The starting design is a 126-residue nanobody that sits against an acylphosphatase from Campylobacterota, with CDR3 laid along a target strand and the other two loops reaching toward a neighbouring helix.

Target sequence: MEWYRFIIHGRVQGVFYRKFVSQALMRKQIKGYIQNLPDDTVEVVVEIFDDDFDSVMKILKEGSPLSSIDEITYEIIDDAQFNTDGFEIRY

Starting design: QVQLVESGGGLVQAGGSLRLSCAASGRFSRRFNMGWFRQAPGKEREIVGAIFWRGKSTYYADSVRGRVTISRDYAQNTVYLQMNSLKPEDTAVYYCAAFNRIFLNLYGGKELGQYWGQGTQVTVSS

Folding the sequences together gives this model.
Amino acid sequence: MEWYRFIIHGRVQGVFYRKFVSQALMRKQIKGYIQNLPDDTVEVVVEIFDDDFDSVMKILKEGSPLSSIDEITYEIIDDAQFNTDGFEIRY
Amino acid sequence: QVQLVESGGGLVQAGGSLRLSCAASGRFSRRFNMGWFRQAPGKEREIVGAIFWRGKSTYYADSVRGRVTISRDYAQNTVYLQMNSLKPEDTAVYYCAAFNRIFLNLYGGKELGQYWGQGTQVTVSS
């Protein structure tokens, strides 16, 4: 199980992206958070097994009805400074 | 930190075959998508193909479709480019690249690589 950090590029702010993605991740009981970044991207940080990667990617690509995704980047991060149970939206 | 070392380049006659290898090392290197790119003299670097670490699907540029195959050996942490029916137009420096980017549209022409090898020369004589 690893902490994955995703950065989502596209029309992803002001379109309810965080709301729809967080609801889908919460239904899968995935721990982490989602946050708008100042550069108009969205950050999603989750603790998952590698086998969950494809299902998370599908959720991130689907987004919200009004969103448009151009690119997703991912990395594995060592810093587990996330102490909250469950999934949260950060504003 | 991903390190990539290409090998297998050389001089080959038109119609011949070569297999290029890319040995990968470094933390999390097996979780990167891998691609092959080439740059002919006076031309921009172009994608040849890619292999994705999830699902093991492949992509090939139209200019090489049907003549090349990308495969990956996770035990040896090595990616291969098998090139067949080589043409003088395939003469280029071939680069291995690792990338953690997923474009939801077409990959053609875009540079994806976060980490790059030094390249290996392939020369196809007529």
């Amino acid at each position: 199980m690893e902490w994955y950090r995703f950065i989502i590029h596209g029309r992803v702010q002001g379109v309810f992206y965080r709301k729809f993605v967080s609801q889908a991740l919460m239904r899968k009981q995935i721990k982490g958070y989602i946050q708008n970044l100042p550069d108009d991207t969205v950050e999603v940080v989750v603790e998952i097994f590698d086998d969950d990667f494809d299902s998370v990617m599908k959720i991130l690509k689907e987004g919200s009805p009004l969103s448009s995704i151009d690119e997703i980047t991912y990395e594995i991060i060592d810093d587990a400074q996330f102490n909250t149970d469950g999934f949260e939206i950060r504003y | 930190q991903v390190q990539l070392v290409e090998s297998g380049g050389g001089l080959v006659q038109a119609g011949g075959s070569l297999r290029l290898s890319c040995a990968a090392s470094g933390r999390f290197s097996r979780r990167f998508n891998m691609g092959w790119f080439r740059q002919a003299p006076g031309k921009e670097r172009e994608i040849v193909g890619a292999i994705f670490w999830r699902g093991k699907s492949t992509y090939y540029a139209d200019s090489v479709r049907g003549r090349v195959t990308i495969s990956r050996d996770y035990a040896q942490n090595t990616v291969y480019l098998q090139m067949n029916s080589l043409k003088p137009e395939d003469t280029a420096v071939y680069y291995c690249a690792a990338f953690n980017r997923i474009f939801l549209n077409l990959y053609g022409g875009k540079e994806l690589g976060q980490y790059w090898g030094q390249g290996t020369q392939v020369t196809v004589s007529s």

Residues are numbered sequentially along each chain, not by an antibody scheme. Binder N100, I102 and L104 pair backbone to backbone with target Y74, I72 and D70, while binder W53 rests on target D50, F53 and Y74. Binder arginines R27, R31, R54 and R101 form salt bridges with the surrounding acidic residues. All structures here are predicted, and every effect on binding is computed from them rather than measured. Each candidate is made from the best design so far, called the working design.

## Candidate 1

F99R+R101Y replaces binder F99, which grazes target Y74, and R101, which forms a salt bridge with target E71 and leans on T73. Carrying these swaps, the binder is predicted to bind far worse than the starting design, which is retained. No reliable pose emerges, so the lost charge pair and the new charge at 99 are only possible causes.

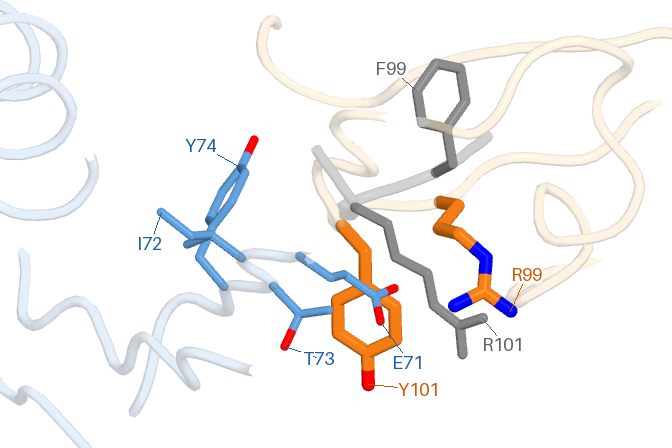
R101Y and F99R beside target E71, T73 and Y74, with old side chains in gray, new ones in orange and target residues in blue. Each close-up shows one of several predicted models, with close polar atoms joined by dashes; the description keeps to bonds found in a majority of the models.

## Candidate 2

R31N+W53Y+N100G+G109S alters all three loops. Binder R31 pairs with target E2 and D50, touches I76 and hydrogen-bonds to Y4 and Y74. Binder W53 covers target D50, F53 and Y74, N100 lies against target Y74, and G109 has no steady contact. The predicted outcome for engagement of the target is an improvement, and this becomes the working design.

N31 keeps the bonds to target Y4 and Y74, adds one to the D50 backbone and rests on F53. Y53 also meets target F53 and bonds to D54, G100 preserves the strand pairing, and binder S29 gains a bond to target Y4. Smaller side chains may let the loops seat more closely, though no swap can be credited alone.

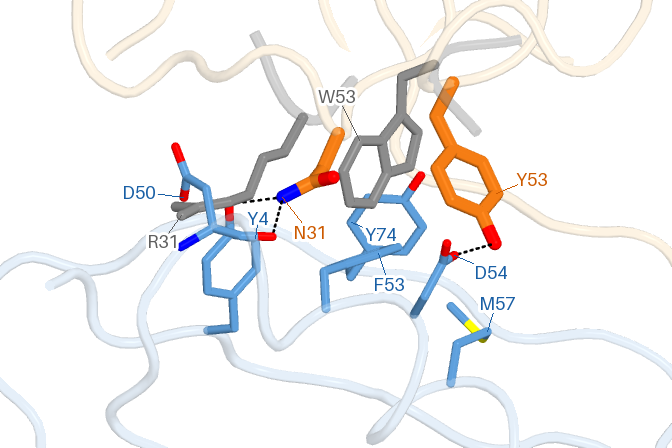
R31N and W53Y near target Y4, D50, F53, D54 and Y74, with the old binder laid onto the new pose.

## Candidate 3

R101Y+L104P exchanges the arginine paired with target E71 and the leucine that touches target K61 and I69 and bonds to the D70 backbone. For this binder, the pair is predicted to hinder binding, and it is dropped. Y101 still touches target E71 and T73, with a hydrogen bond in place of the salt bridge, while P104 holds no steady contact. Either loss could account for the result.

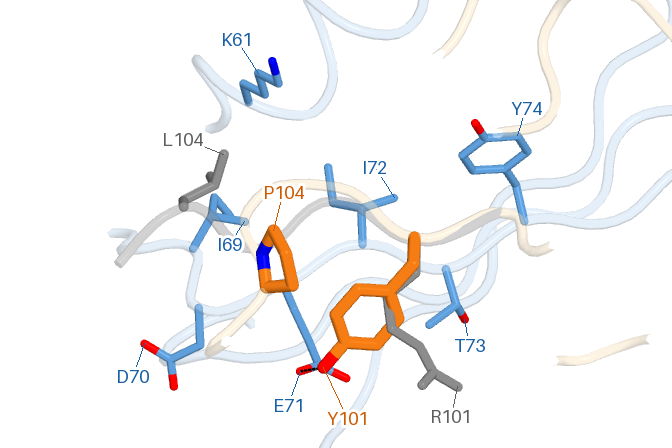
R101Y and L104P with target K61, I69, D70, E71 and T73.

## Candidate 4

N31Y+L104Q replaces the asparagine lodged among target Y4, D50, F53 and Y74, and the leucine on target K61, I69 and D70. The computed verdict is much worsened binding, so the working design stands. Y31 lacks the bond to target Y4, Q104 touches only target E71, and binder K56 loses a salt bridge with target D54. The ring may be too large to reproduce asparagine's bonding geometry, although the swap at 104 could matter as much.

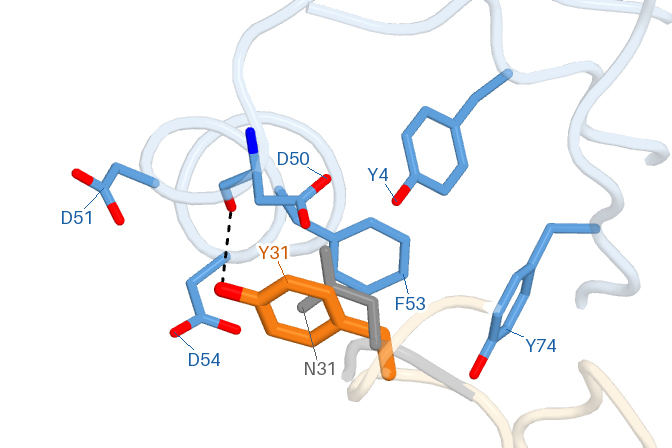
N31Y among target Y4, D50, F53 and Y74.

## Candidate 5

In R27L+Y53N+G100S+L104V, the outgoing arginine meets target I76 and D78, the tyrosine meets F53 and D54, the glycine pairs with Y74, and the leucine lies on K61 and I69. Predicted binding goes down sharply, and the swaps are discarded. The complex cannot be placed with confidence. Lost charge and lost aromatic surface are plausible causes, but remain guesses.

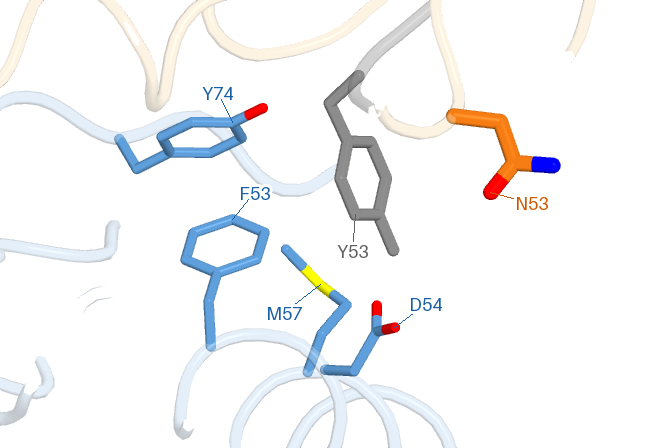
Y53N near target F53, D54, M57 and Y74, with the variant laid onto the earlier design's pose.

## Candidate 6

R101V+I102F+F103N+L104M rewrites a stretch of CDR3 whose side chains touch, in order, target E71 and T73, M57 and Y74, E71, and K61 and I69. With these swaps, the binder is expected to bind worse than the working design, which stays.

F102 keeps the backbone bond to target I72 and reaches M57 and K61, and N103 bonds to the target D70 backbone. However, V101 only skims the strand and M104 has no stable partner. The new contacts apparently fail to repay those lost, which include the salt bridges to target E71 and, from binder K56, to D54.

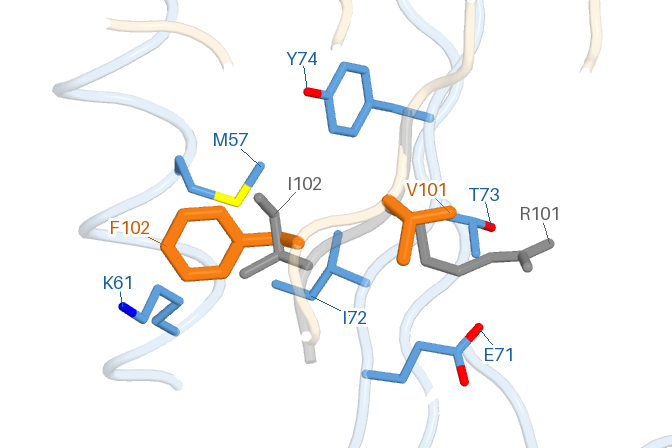
I102F and R101V with target M57, K61, E71, I72 and T73.

## Candidate 7

F28G+R101Y removes a ring that brushes target I76 and the arginine on target E71 and T73. The modelled outcome for engagement is a loss, and neither swap is kept. The pose shifts: G28 bonds through its backbone to target D50, Y101 touches only target T73, and binder R27 leaves target I76 and D78 for E2. A more flexible CDR1 or the missing charge pair at E71 may let the binder slide.

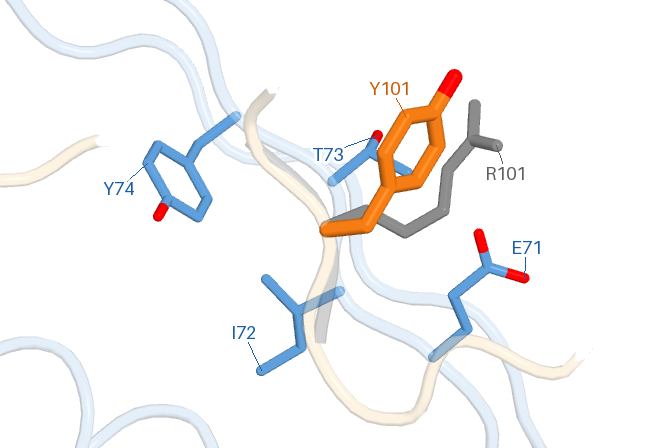
R101Y beside target E71, I72, T73 and Y74.

## Candidate 8

R54N+I102V replaces an arginine paired with target D54 and an isoleucine that touches target M57 and Y74 and bonds to the I72 backbone. For this binder, the pair is predicted to help binding, and it enters the working design.

V102 keeps its hold on target M57 and I72. N54 has no steady contact, and binder K56 also lets go of target D54. The contacts do not explain the gain, but they suggest that salt bridges to D54 are dispensable. Exposed charge pairs often contribute little because water competes for both partners.

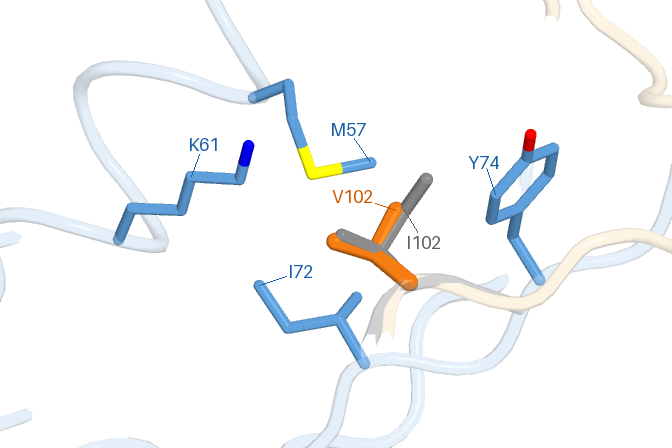
I102V with target M57, K61, I72 and Y74.

## Candidate 9

F103G+L106G+Y107L+Q114N changes binder F103, which rests on target E71, Q114, which bonds to the target Y74 backbone, and two residues with no lasting target contact. The verdict on predicted binding is far worse, and the working design is unchanged. There is no dependable pose to inspect. Trading bulky residues for glycines may loosen the shape of CDR3, which can depend on positions away from the target.

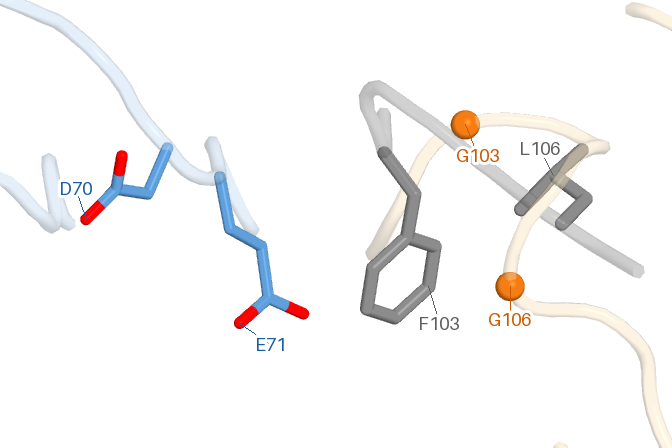
F103G and L106G with target D70 and E71, the variant laid onto the earlier design's pose.

## Candidate 10

F28P+G100P+R101S+L104P replaces the glycine paired with target Y74 and an arginine that now just leans on target T73. Binder F28 grazes target I76, and L104 by now only skims target I69 and D70. Expected binding drops steeply, and the set is rejected. No convincing pose results. Proline has no backbone NH and restricts the chain, so at 100 it may disrupt strand pairing, though its effect is not isolated.

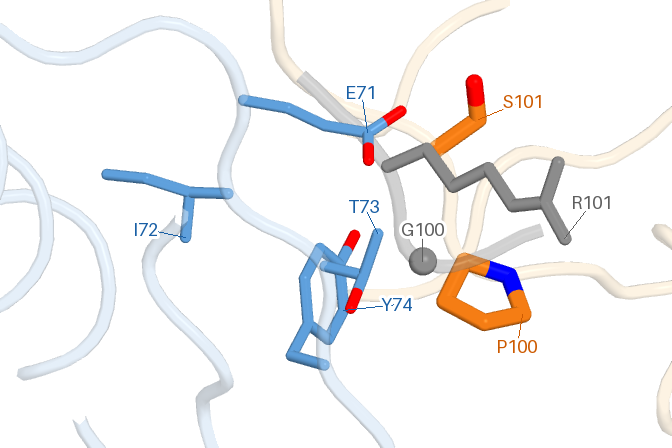
R101S and G100P along target E71, I72, T73 and Y74.

## Candidate 11

R27K+N33Q+G100E+F103Y alters the arginine on target I76 and D78, an asparagine grazing target Y74, the glycine paired with Y74, and the ring on target E71. Carrying this set, the binder is predicted to bind far worse, so the working design remains. Its placement is uncertain. Glutamate at 100 brings bulk and negative charge toward an acidic surface, which is one possible cause.

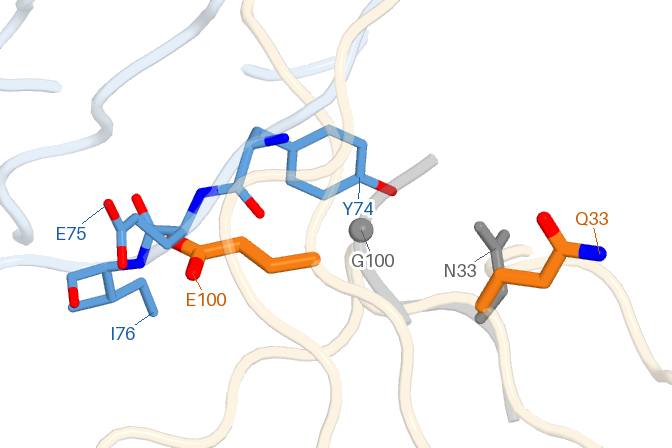
G100E and N33Q near target Y74, E75 and I76, with the variant laid onto the earlier design's pose.

## Candidate 12

S29F+R101L replaces the serine bonded to target Y4 and the arginine on target T73. The computed outcome is weaker engagement, and the pair is left behind. F29 finds no steady partner, L101 touches target E71, and binder R27 gains a salt bridge with target E2. Losing the serine hydroxyl, or a positive charge beside the acidic strand, may outweigh that gain.

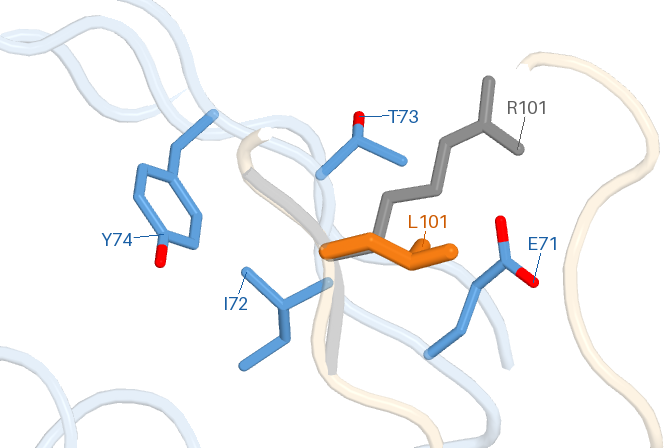
R101L beside target E71, I72, T73 and Y74.

## Candidate 13

N31V+N33P exchanges binder N31, which bonds to target Y4, D50 and Y74 and rests on F53, and N33, which only brushes target Y74. For this binder, the swaps greatly hinder modelled binding and are not adopted. No trustworthy pose is found. Valine cannot make asparagine's side-chain hydrogen bonds, and proline may distort the end of CDR1.

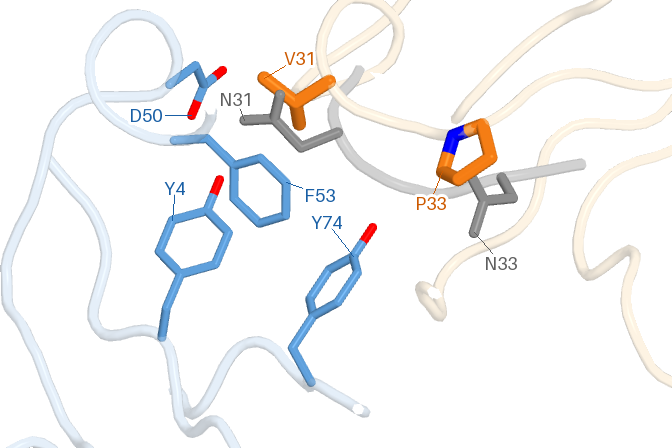
N31V and N33P with target Y4, D50, F53 and Y74.

## Candidate 14

F99A+L104P replaces two lightly engaged binder residues, F99 near target Y74 and L104 near target I69 and D70. The predicted verdict is improved binding, and both swaps join the working design.

P104 settles on target I69, A99 still only grazes target Y74, and binder Q114 loses its bond to the Y74 backbone. Proline may steady the loop, or alanine may ease crowding. L104P also appears in candidates 3 and 10, which fare poorly with other companion swaps, so a losing combination need not condemn each of its members.

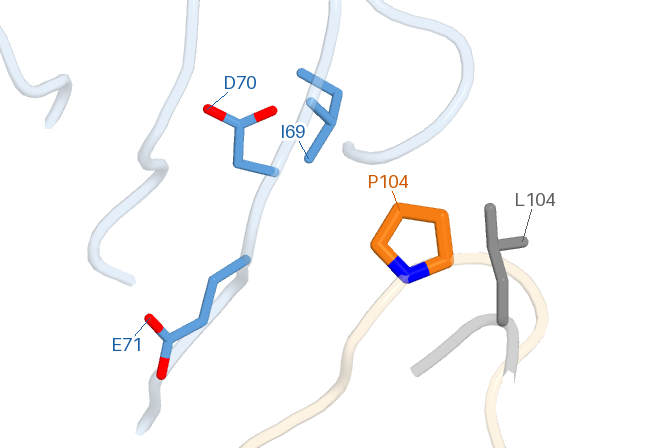
L104P near target I69, D70 and E71, with the old binder laid onto the new pose.

## Candidate 15

S29L+N31G+Y53T+G100I replaces the serine and asparagine bonded to target Y4, the tyrosine on target F53 and the glycine paired with target Y74. Predicted binding falls a long way, and the working design holds. The pose is unresolved, but the swaps remove the groups that bond to Y4 and cover F53, and a branched residue at 100 may crowd the strand.

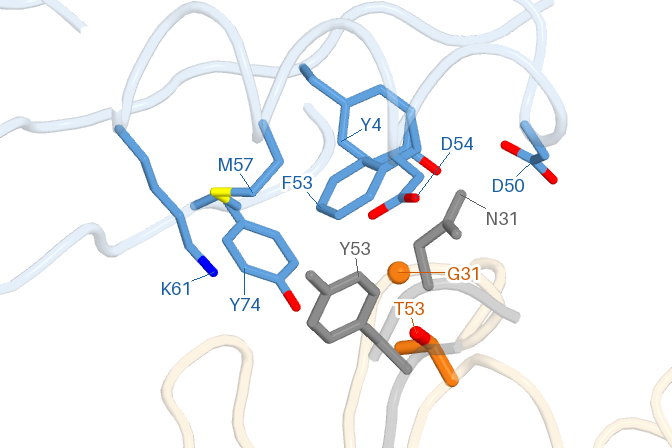
Y53T and N31G near target Y4, D50, F53 and Y74, with the variant laid onto the earlier design's pose.

## Candidate 16

F28G+R101Y returns on the current working design, where F28 brushes target I76 and R101 again forms a salt bridge with target E71. Carrying the pair, the binder is expected to bind far worse, and it is set aside.

Y101 touches target T73 instead of E71, and G28 makes only glancing contacts. Binder S29 loses target Y4, P104 loses target I69, and R27 trades packing on target D78 for contact with E2. Losses in both loops suggest that the swaps disturb how the whole binder seats.

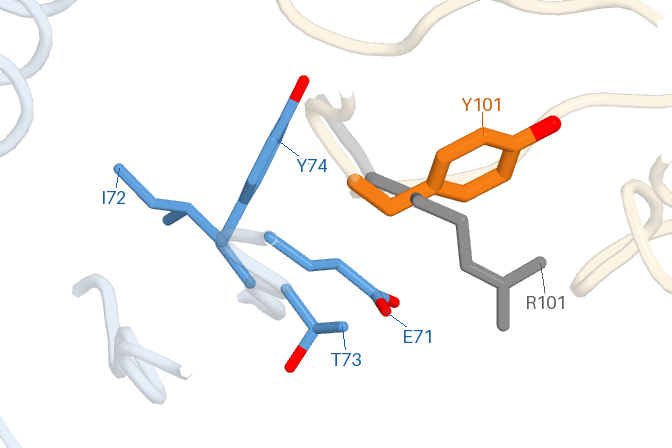
R101Y against target E71, I72, T73 and Y74.

## Candidate 17

S29V+Y53E+G100Q+F103R changes binder residues that meet target Y4, F53, Y74 and E71, respectively. The predicted outcome for engagement is a large loss, and the working design is kept. With no credible pose the cause is open, although glutamate at 53 could be repelled by target D54 and valine at 29 has no hydroxyl to offer Y4.

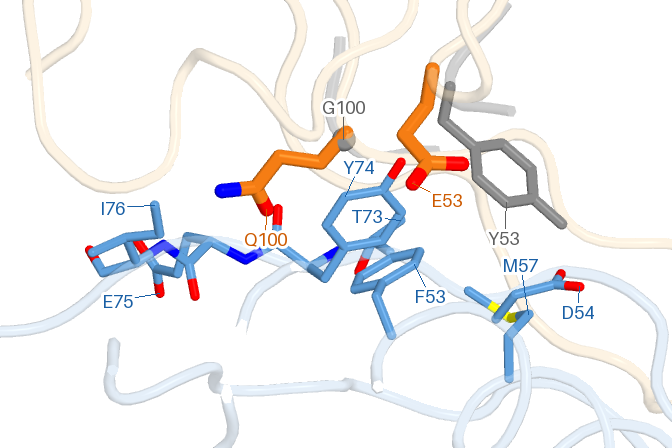
Y53E and G100Q near target F53, D54, M57 and Y74, with the variant laid onto the earlier design's pose.

## The resulting design

The best design overall is candidate 14, which carries R31N+W53Y+R54N+F99A+N100G+I102V+L104P+G109S. It is predicted to bind far better than the starting design, and its interface is modelled with confidence.

Final design: QVQLVESGGGLVQAGGSLRLSCAASGRFSRNFNMGWFRQAPGKEREIVGAIFYNGKSTYYADSVRGRVTISRDYAQNTVYLQMNSLKPEDTAVYYCAAAGRVFPNLYGSKELGQYWGQGTQVTVSS

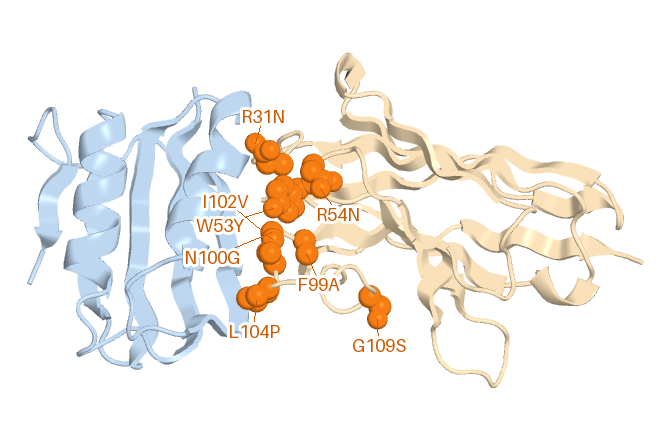
The whole final complex, with the target in pale blue, the binder in pale orange and side chains that differ from the start as orange spheres.

The predictions favor a binder that pairs its CDR3 backbone with target Y74 and I72 through compact residues: glycine at 100 and a small hydrophobic residue at 102, where valine also touches target M57. Beside them, binder R101 supplies a positive charge and F103 a ring for target E71, while P104 rests on target I69.

In CDR1 they favor small hydrogen-bonding side chains, S29 and N31, at target Y4, with N31 also reaching the D50 backbone. Binder F32 covers target Y74, E75 and I76, and R27 pairs with target D78. In CDR2, the ring of Y53 lies on target F53. Not every target acid needs a partner, since the final design does without salt bridges to E2, D50 and D54.

The predictions disfavor replacing R101 or G100, putting bulky or hydrophobic residues at 29 and 31, and stripping the rings from 53 and 103. Every swap is tested in company, so these preferences are patterns across candidates rather than isolated effects.